Designing a nanobody against a bacterial CdiI immunity protein

A largely helical protein surface poses a chemical trade-off: a binder gains by burying nonpolar atoms, but pays for every charged or polar group it strips of water and leaves unpaired. The target here is a bacterial CdiI immunity protein domain-containing protein, and the binder is a nanobody (VHH). All structures and effects on binding below are computed, and none has been measured in a laboratory.

Target sequence: MSKDTILSKIDSVLLYFHNNSEPMAKTIYDKYFKLKSCIENDNLKYNLINGSVRAYLDAFNDWDNPILGTMGELEKNVALMIESNS

Starting nanobody: QVQLVESGGGSVQAGGSLRLSCAASGSLDDMLIIGWYRQAPGKQRELVAAIATDGLTNYADFVKGRFTISRDNAKNTVYLQMNSLKPEDTAVYYCKALGVSVFSPGGGYEYWGQGTQVTVSS

The two are predicted to dock like this:
């Protein structure tokens, strides 16, 4: 997955969680926001979003939410991006 | 590509039991969530039960302890044990899997089975 495609998918997650007052939704938003900044600045060292799908499933009951697929795909691709940079 | 094949549907009288099976042709390790949905005539499709890769489960409120979802990684199969069936449980039951792959474009992959009919007569 290209860097541009990863950034576009991060934006979809940020839009989904924007202005959500639930504590876990805020946590997910903040992690994805920081991830975006790290990628844009070529300063990606940790998979900041690792475990975000599990955190969602632990906190919310709408397991049919399409955003879960986007989040899961991003977790894998960010891990690969970090591995290829090492 | 993952294929999902449902089986175990059929007709039973109220109070009876059925066990649905969903066999996956791909590795369940790539599946984040596998679950069962149902759709009765004239109604929207609704979640019945789902299981995550680590065994965490989620049940719809209407299940009220009557159904149990489980997985068998050795057989690449997810089961829905349905007990104390009611006429209201009559529907087509669909297996759905949410998976991810780094080799395929797009977001998470939603795979649906073709459905299996469950009919509960009074």
């Amino acid at each position: 997955m290209s860097k541009d495609t990863i950034l576009s998918k991060i934006d979809s997650v940020l839009l989904y969680f924007h202005n959500n007052s639930e504590p876990m939704a805020k946590t997910i938003y903040d992690k994805y926001f920081k991830l975006k900044s790290c990628i844009e600045n070529d300063n990606l060292k940790y998979n900041l979003i690792n475990g975000s799908v599990r955190a969602y499933l632990d906190a919310f009951n709408d397991w049919d939410n399409p955003i879960l697929g986007t989040m899961g795909e991003l977790e894998k691709n960010v891990a690969l991006m970090i591995e290829s940079n090492s | 590509q993952v294929q999902l094949v449902e089986s175990g549907g059929g007709s039973v009288q109220a109070g009876g039991s059925l066990r649905l099976s969903c066999a996956a042709s791909g590795s369940l390790d790539d599946m984040l969530i596998i679950g069962w949905y149902r759709q009765a005539p004239g109604k929207q499709r609704e979640l019945v039960a789902a299981i995550a890769t680590d065994g965490l489960t989620n049940y719809a409120d209407f299940v009220k302890g009557r159904f149990t979802i489980s997985r068998d990684n050795a057989k690449n199969t997810v089961y829905l044990q349905m007990n104390s069936l009611k006429p209201e449980d009559t529907a087509v039951y669909y297996c759905k899997a949410l998976g991810v792959s780094v080799f395929s474009p797009g977001g998470g992959y939603e795979y649906w089975g073709q459905g299996t009919q469950v009919t509960v007569s009074s």

Numbering is sequential along each chain and follows no antibody scheme. Mutations always refer to the nanobody, and each design is built on and compared with the best so far, called the incumbent.

1. N58S/G108L shortens a polar CDR2 residue and adds a side chain in CDR3. The starting nanobody has no reliably modelled placement, so its residues have no assignable partners. Predicted binding is weaker, and the placement stays uncertain.

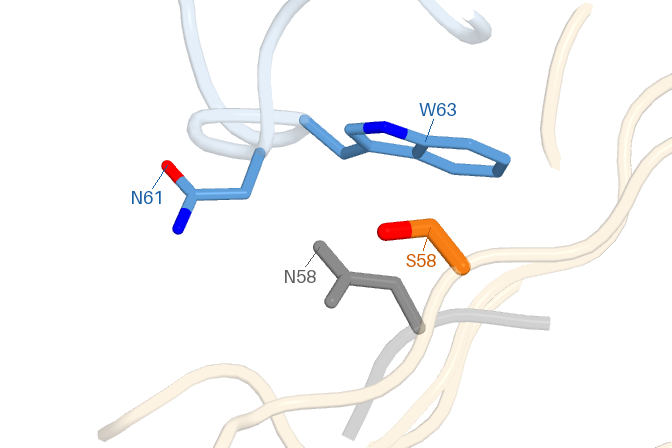
N58S near target Asn61 and Trp63, with the old side chain gray, the new one orange and target residues blue. Here and below, any dashes link polar atoms that lie close in one sampled model; the discussion ignores those that don't recur across predictions.

2. D30E/N58I lengthens an acidic CDR1 residue and makes position 58 nonpolar. The design comes out behind in the prediction, with no dependable contacts to explain why.

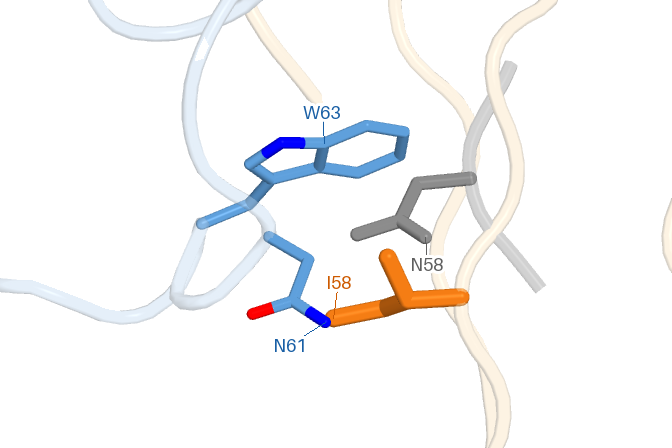
N58I beside target Asn61 and Trp63.

3. L56F/V102I enlarges hydrophobic side chains in CDR2 and CDR3. The pair is predicted to be damaging, and the binding mode remains unresolved.

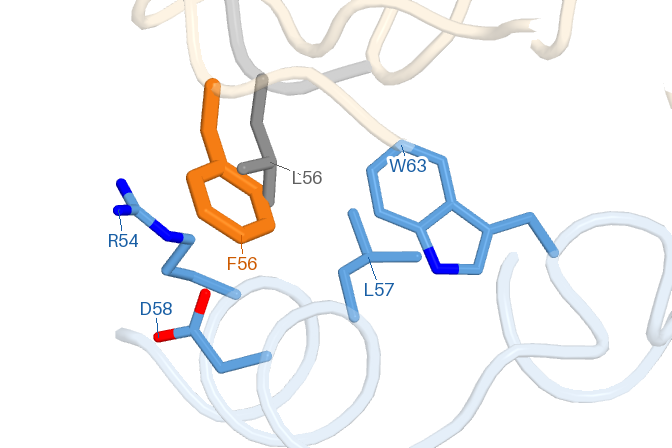
L56F with target Arg54, Leu57, Asp58 and Trp63.

4. L98Q/V100N/G107N puts amide side chains into CDR3. This is predicted to destabilize the complex. Losing nonpolar surface could be responsible, but the geometry is too uncertain to tell.

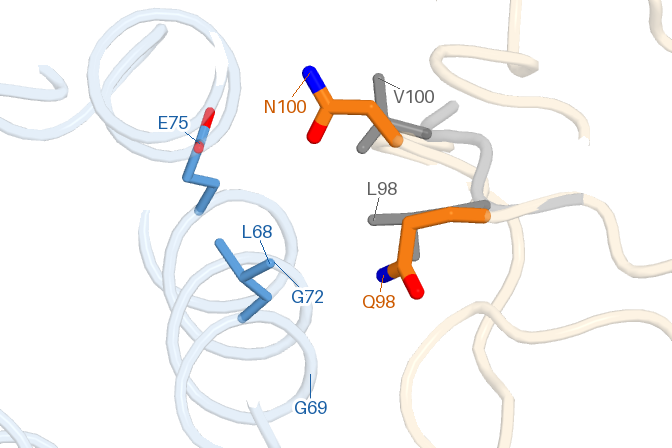
L98Q/V100N near target Leu68, Gly69, Gly72 and Glu75, with the old binder laid onto the new pose.

5. V102F/G107L adds hydrophobic bulk to CDR3. The prediction puts it behind the start, again without a trustworthy placement, so extra nonpolar surface is apparently not enough.

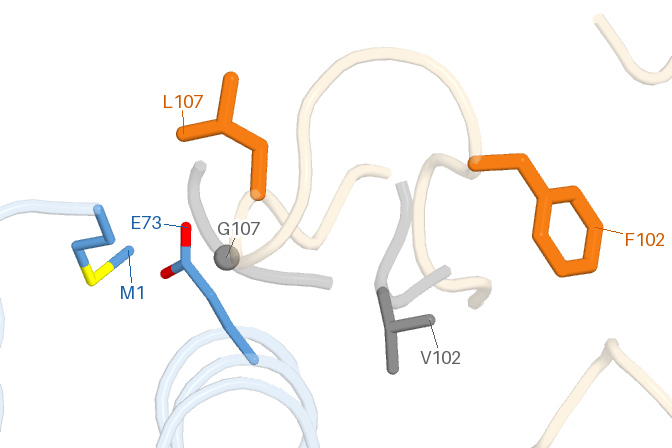
V102F/G107L near target Met1 and Glu73, with the old binder superposed on the new pose.

6. N58I appears alone, trading an amide for a branched hydrocarbon. Predicted binding is weaker. The loss belongs to this mutation, though no reliable structure shows its cause.

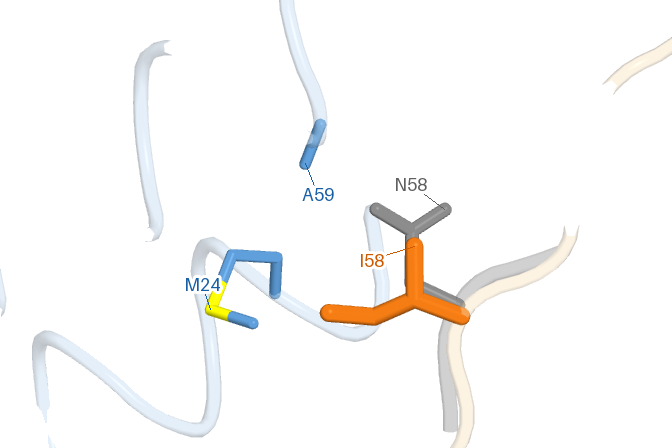
N58I near target Met24 and Ala59, with the old binder overlaid on the new pose.

7. G108I replaces a flexible CDR3 glycine with a β-branched residue. It is predicted to stabilize the complex greatly and becomes the incumbent. The nanobody now docks in a well-defined way, with Ile108 against target Gly69 and Glu73. A helical glycine leaves room for a partner's side chain, so isoleucine probably fills that space and may also stiffen the loop. Leucine here in design 1 came with N58S, so the two isomers cannot be compared cleanly.

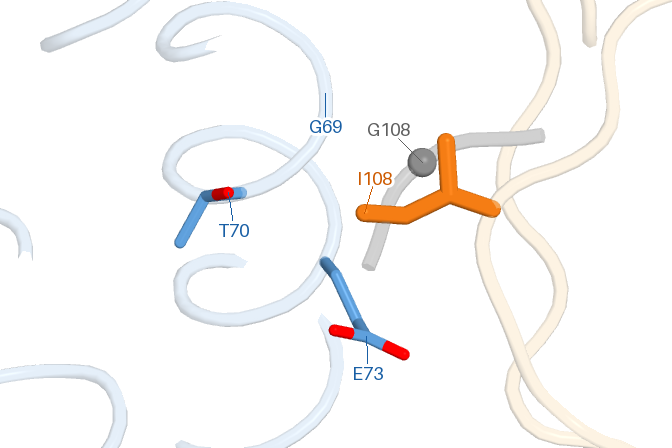
G108I with target Gly69, Thr70 and Glu73.

8. L56F/V102I returns on the new background. Nanobody Leu56 rests on target Leu57, Asp58 and Trp63, while Val102 meets target Lys76 and Leu80. Predicted binding is much weaker. Phe56 reaches Arg54 but leaves Leu57, Ile102 keeps only Lys76, and nanobody Asn58 no longer lies against target Asn61. The larger residues may fit poorly in these surroundings, although the shifts hardly explain so large a drop.

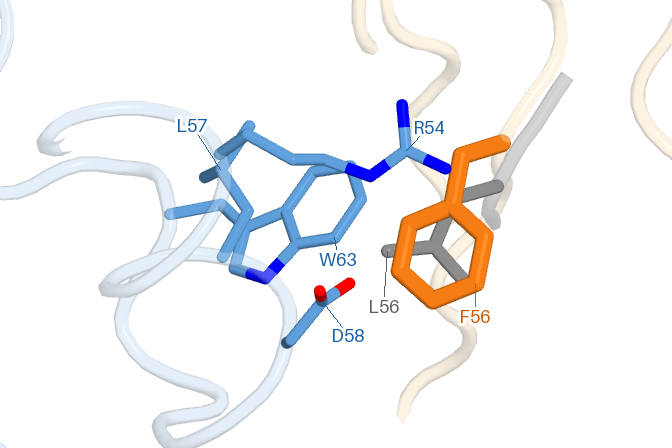
L56F against target Arg54, Leu57, Asp58 and Trp63.

9. L56V/V102N alters the same positions, shrinking the leucine beside target Trp63 and making the valine beside target Lys76 and Leu80 polar. The result is predicted to be severely damaging, and the docking becomes uncertain again. Reduced hydrophobic coverage is a plausible cause, but either mutation could be responsible.

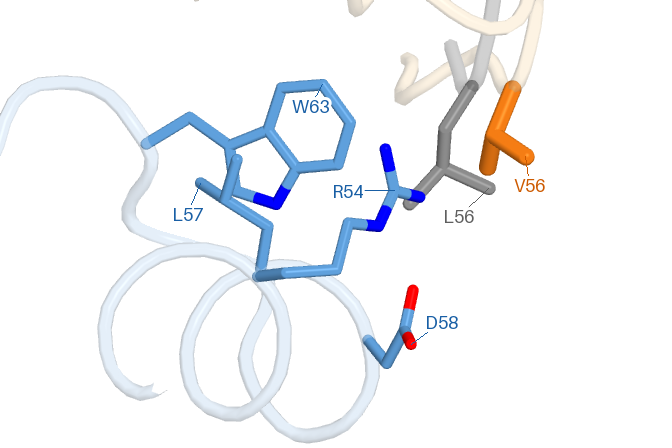
L56V near target Arg54, Leu57, Asp58 and Trp63.

10. T57F/N58Y installs aromatics in CDR2. Nanobody Thr57 only grazes target Trp63, while Asn58 contacts Trp63 and Asn61 and hydrogen-bonds to the latter's backbone. The pair is predicted to be tolerated, with essentially no change, and the incumbent stays. Phe57 remains peripheral, and Tyr58 keeps both neighbors without the hydrogen bond. That bond may be dispensable, or the added bulk may offset its loss.

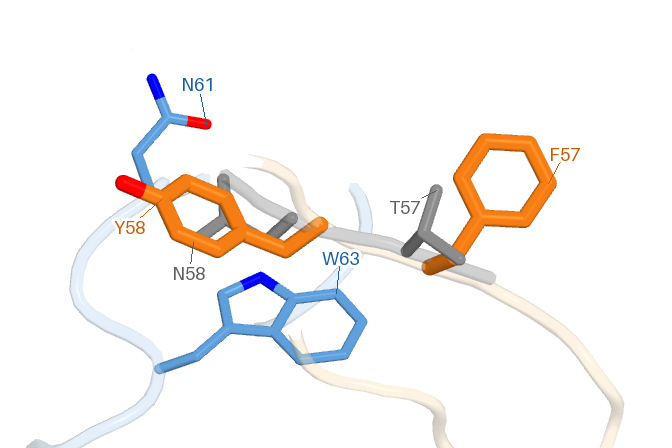
T57F/N58Y beside target Asn61 and Trp63.

11. A50V/N58Q enlarges nanobody Ala50, which sits against target Trp63, and lengthens the amide that bonds to target Asn61. This design falls far behind in the prediction and has no dependable placement. Since position 58 accepted tyrosine, crowding of Trp63 by Val50 is my first suspect, though it is not isolated.

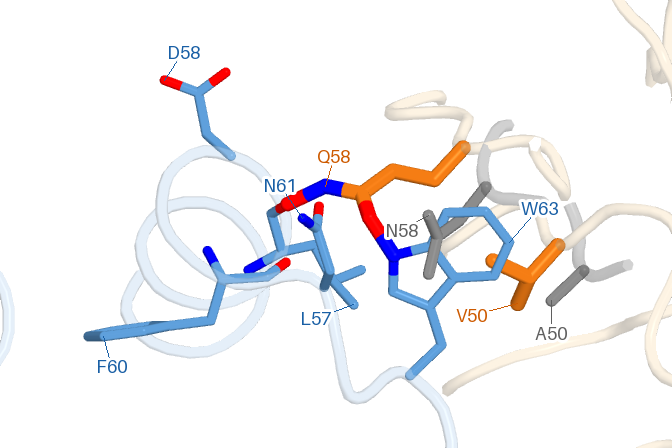
A50V/N58Q with target Leu57, Asp58, Phe60, Asn61 and Trp63.

12. A52L/L56F/T57I remodels CDR2, where Ala52 touches target Trp63, Leu56 covers target Leu57, Asp58 and Trp63, and Thr57 sits at the edge. Predicted binding is stronger, and all three mutations carry forward. Leu52 extends to target Arg54 and Leu57, Phe56 adds Arg54 while keeping Leu57 (unlike in design 8), and Ile57 stays marginal. Nanobody Tyr37 gains a hydrogen bond to target Asp64, Val100 a backbone hydrogen bond to target Lys76, and Leu32 a contact with target Val53, while Asn58 lets go of target Asn61. Leu52 and Phe56 likely form a joint hydrophobic cover, but the credit belongs to the set.

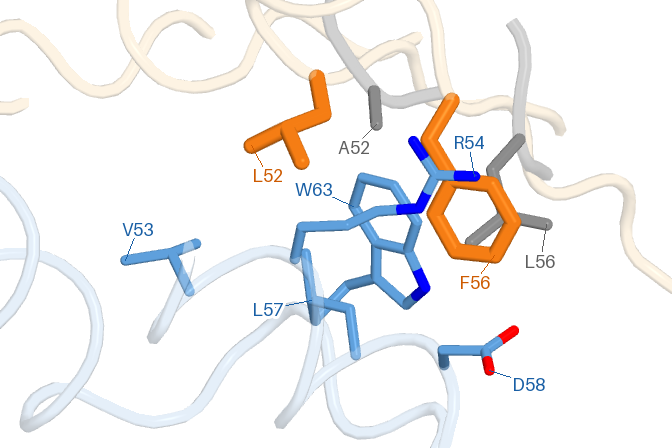
A52L/L56F with target Val53, Arg54, Leu57, Asp58 and Trp63.

13. N58G/V102I removes a side chain that now leans only on target Trp63 and enlarges the valine touching target Lys76 and Leu80. The combination is predicted to be advantageous and becomes the incumbent. Gly58 just brushes Asn61 and Trp63, Ile102 retains only Lys76, and nanobody Leu32 leaves target Val53. However, the backbone of nanobody Tyr59 gains a hydrogen bond to target Asn61, perhaps because glycine lets the chain adjust. V102I was also in two losing designs, so its own contribution is unclear.

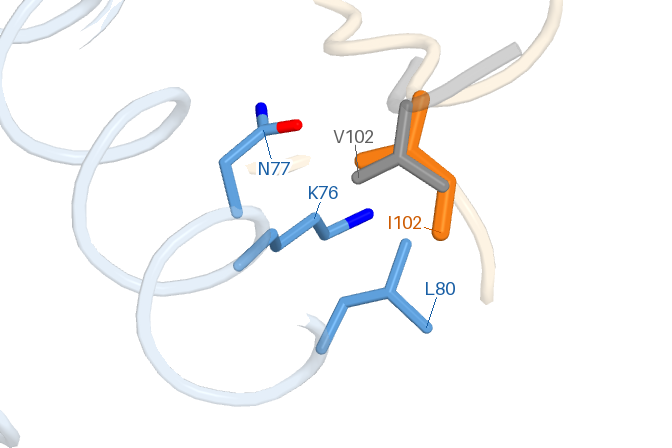
V102I near target Lys76, Asn77 and Leu80.

14. L52E/G107P puts a charge where Leu52 covers target Val53, Arg54, Leu57 and Trp63, and a proline where Gly107 skims target Glu73. It is predicted to destabilize the complex sharply. Glu52 keeps only Leu57 and Trp63, and Pro107 makes no lasting contact. Nanobody Asp54 loses its salt bridge to target Arg54, and the backbone hydrogen bonds of Tyr59 and Val100 disappear. A new salt bridge from nanobody Lys96 to target Asp64 and the restored Leu32 contact with Val53 do not compensate. A carboxylate against nonpolar residues is probably costly, and proline may also distort CDR3.

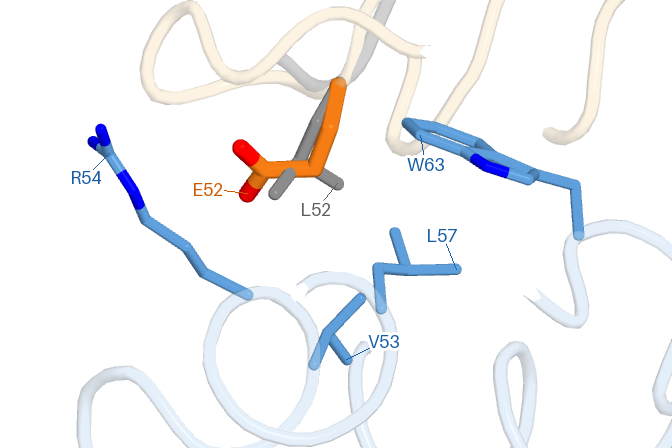
L52E with target Val53, Arg54, Leu57 and Trp63.

15. L52Y/V100Q/I108H changes that same leucine along with Val100, which lies on target Gly72, Glu73 and Lys76, and Ile108, which covers target Gly69 and Glu73. Predicted binding is far weaker, and no reliable docking survives. Each aliphatic contact receives a larger, more polar group, so crowding and desolvation may both contribute.

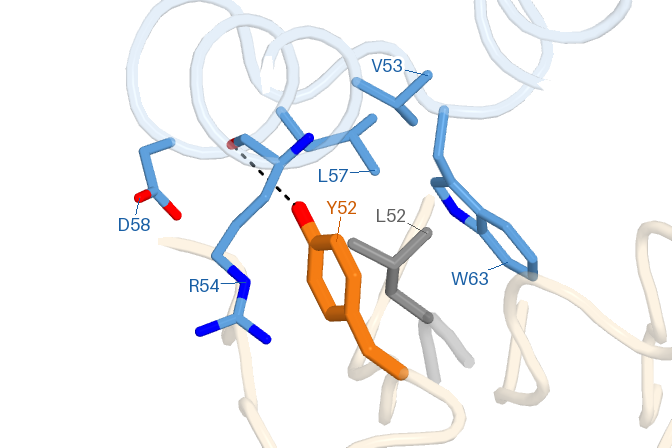
L52Y near target Val53, Arg54, Leu57, Asp58 and Trp63.

16. L32T/L52Q introduces neutral polar residues at CDR1 Leu32, which touches target Gly72, and at Leu52, which spans target Val53, Arg54, Leu57 and Trp63. The design comes out far behind in the prediction, with its placement unresolved. Every replacement of Leu52 has been more polar and part of a large loss, suggesting a hydrophobic preference, though none was tested alone.

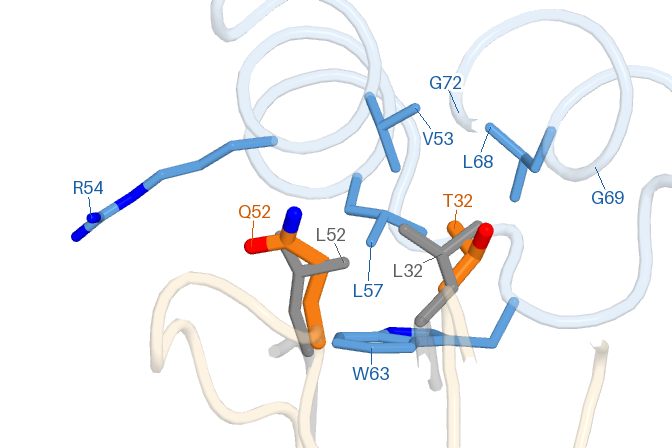
L32T/L52Q with target Val53, Arg54, Leu57, Trp63, Leu68, Gly69 and Gly72.

The best overall is design 13, carrying A52L/L56F/T57I/N58G/V102I/G108I. Its interface is confidently modelled, and its predicted binding is far stronger than the start's.

Final nanobody: QVQLVESGGGSVQAGGSLRLSCAASGSLDDMLIIGWYRQAPGKQRELVAAILTDGFIGYADFVKGRFTISRDNAKNTVYLQMNSLKPEDTAVYYCKALGVSIFSPGGIYEYWGQGTQVTVSS

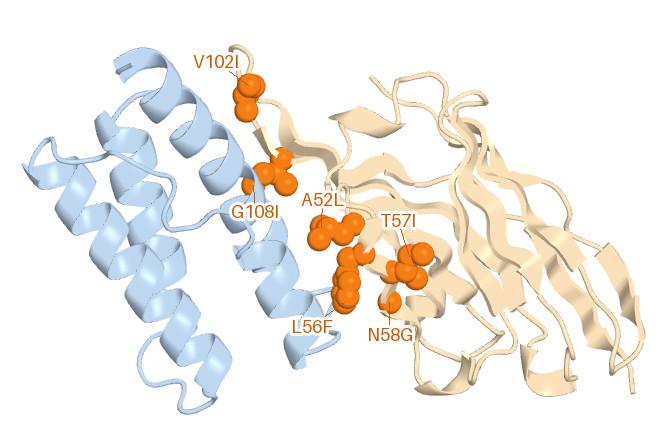
The final complex, with the target pale blue, the nanobody pale orange and side chains that differ from the start shown as orange spheres.

For this target, the predictions favor nonpolar coverage of two patches. Target Trp63 is enclosed by nanobody Ile33, Leu47, Ala50, Leu52 and Phe56, with the last two also covering target Arg54 and Leu57. The target helix bearing Gly69, Gly72, Glu73 and Lys76 takes aliphatic side chains from nanobody Leu32, Val100, Ile102 and Ile108. Isoleucine at 108 has the clearest individual support.

Polar contacts complete the modelled interface: nanobody Asp54 pairs with target Arg54, Tyr37 with target Asp64, and the backbones of Tyr59 and Val100 with target Asn61 and Lys76. Position 57 looks permissive, and position 58 needs no side chain in the final context.

The predictions discourage polar replacements at nanobody positions 32, 52, 100, 102 and 108, extra bulk at 50, a smaller residue at 56 and proline at 107. Those warnings all come from combined mutations, and context matters: Phe56 and Ile102 lose as a pair on two backgrounds, yet both appear in the best design.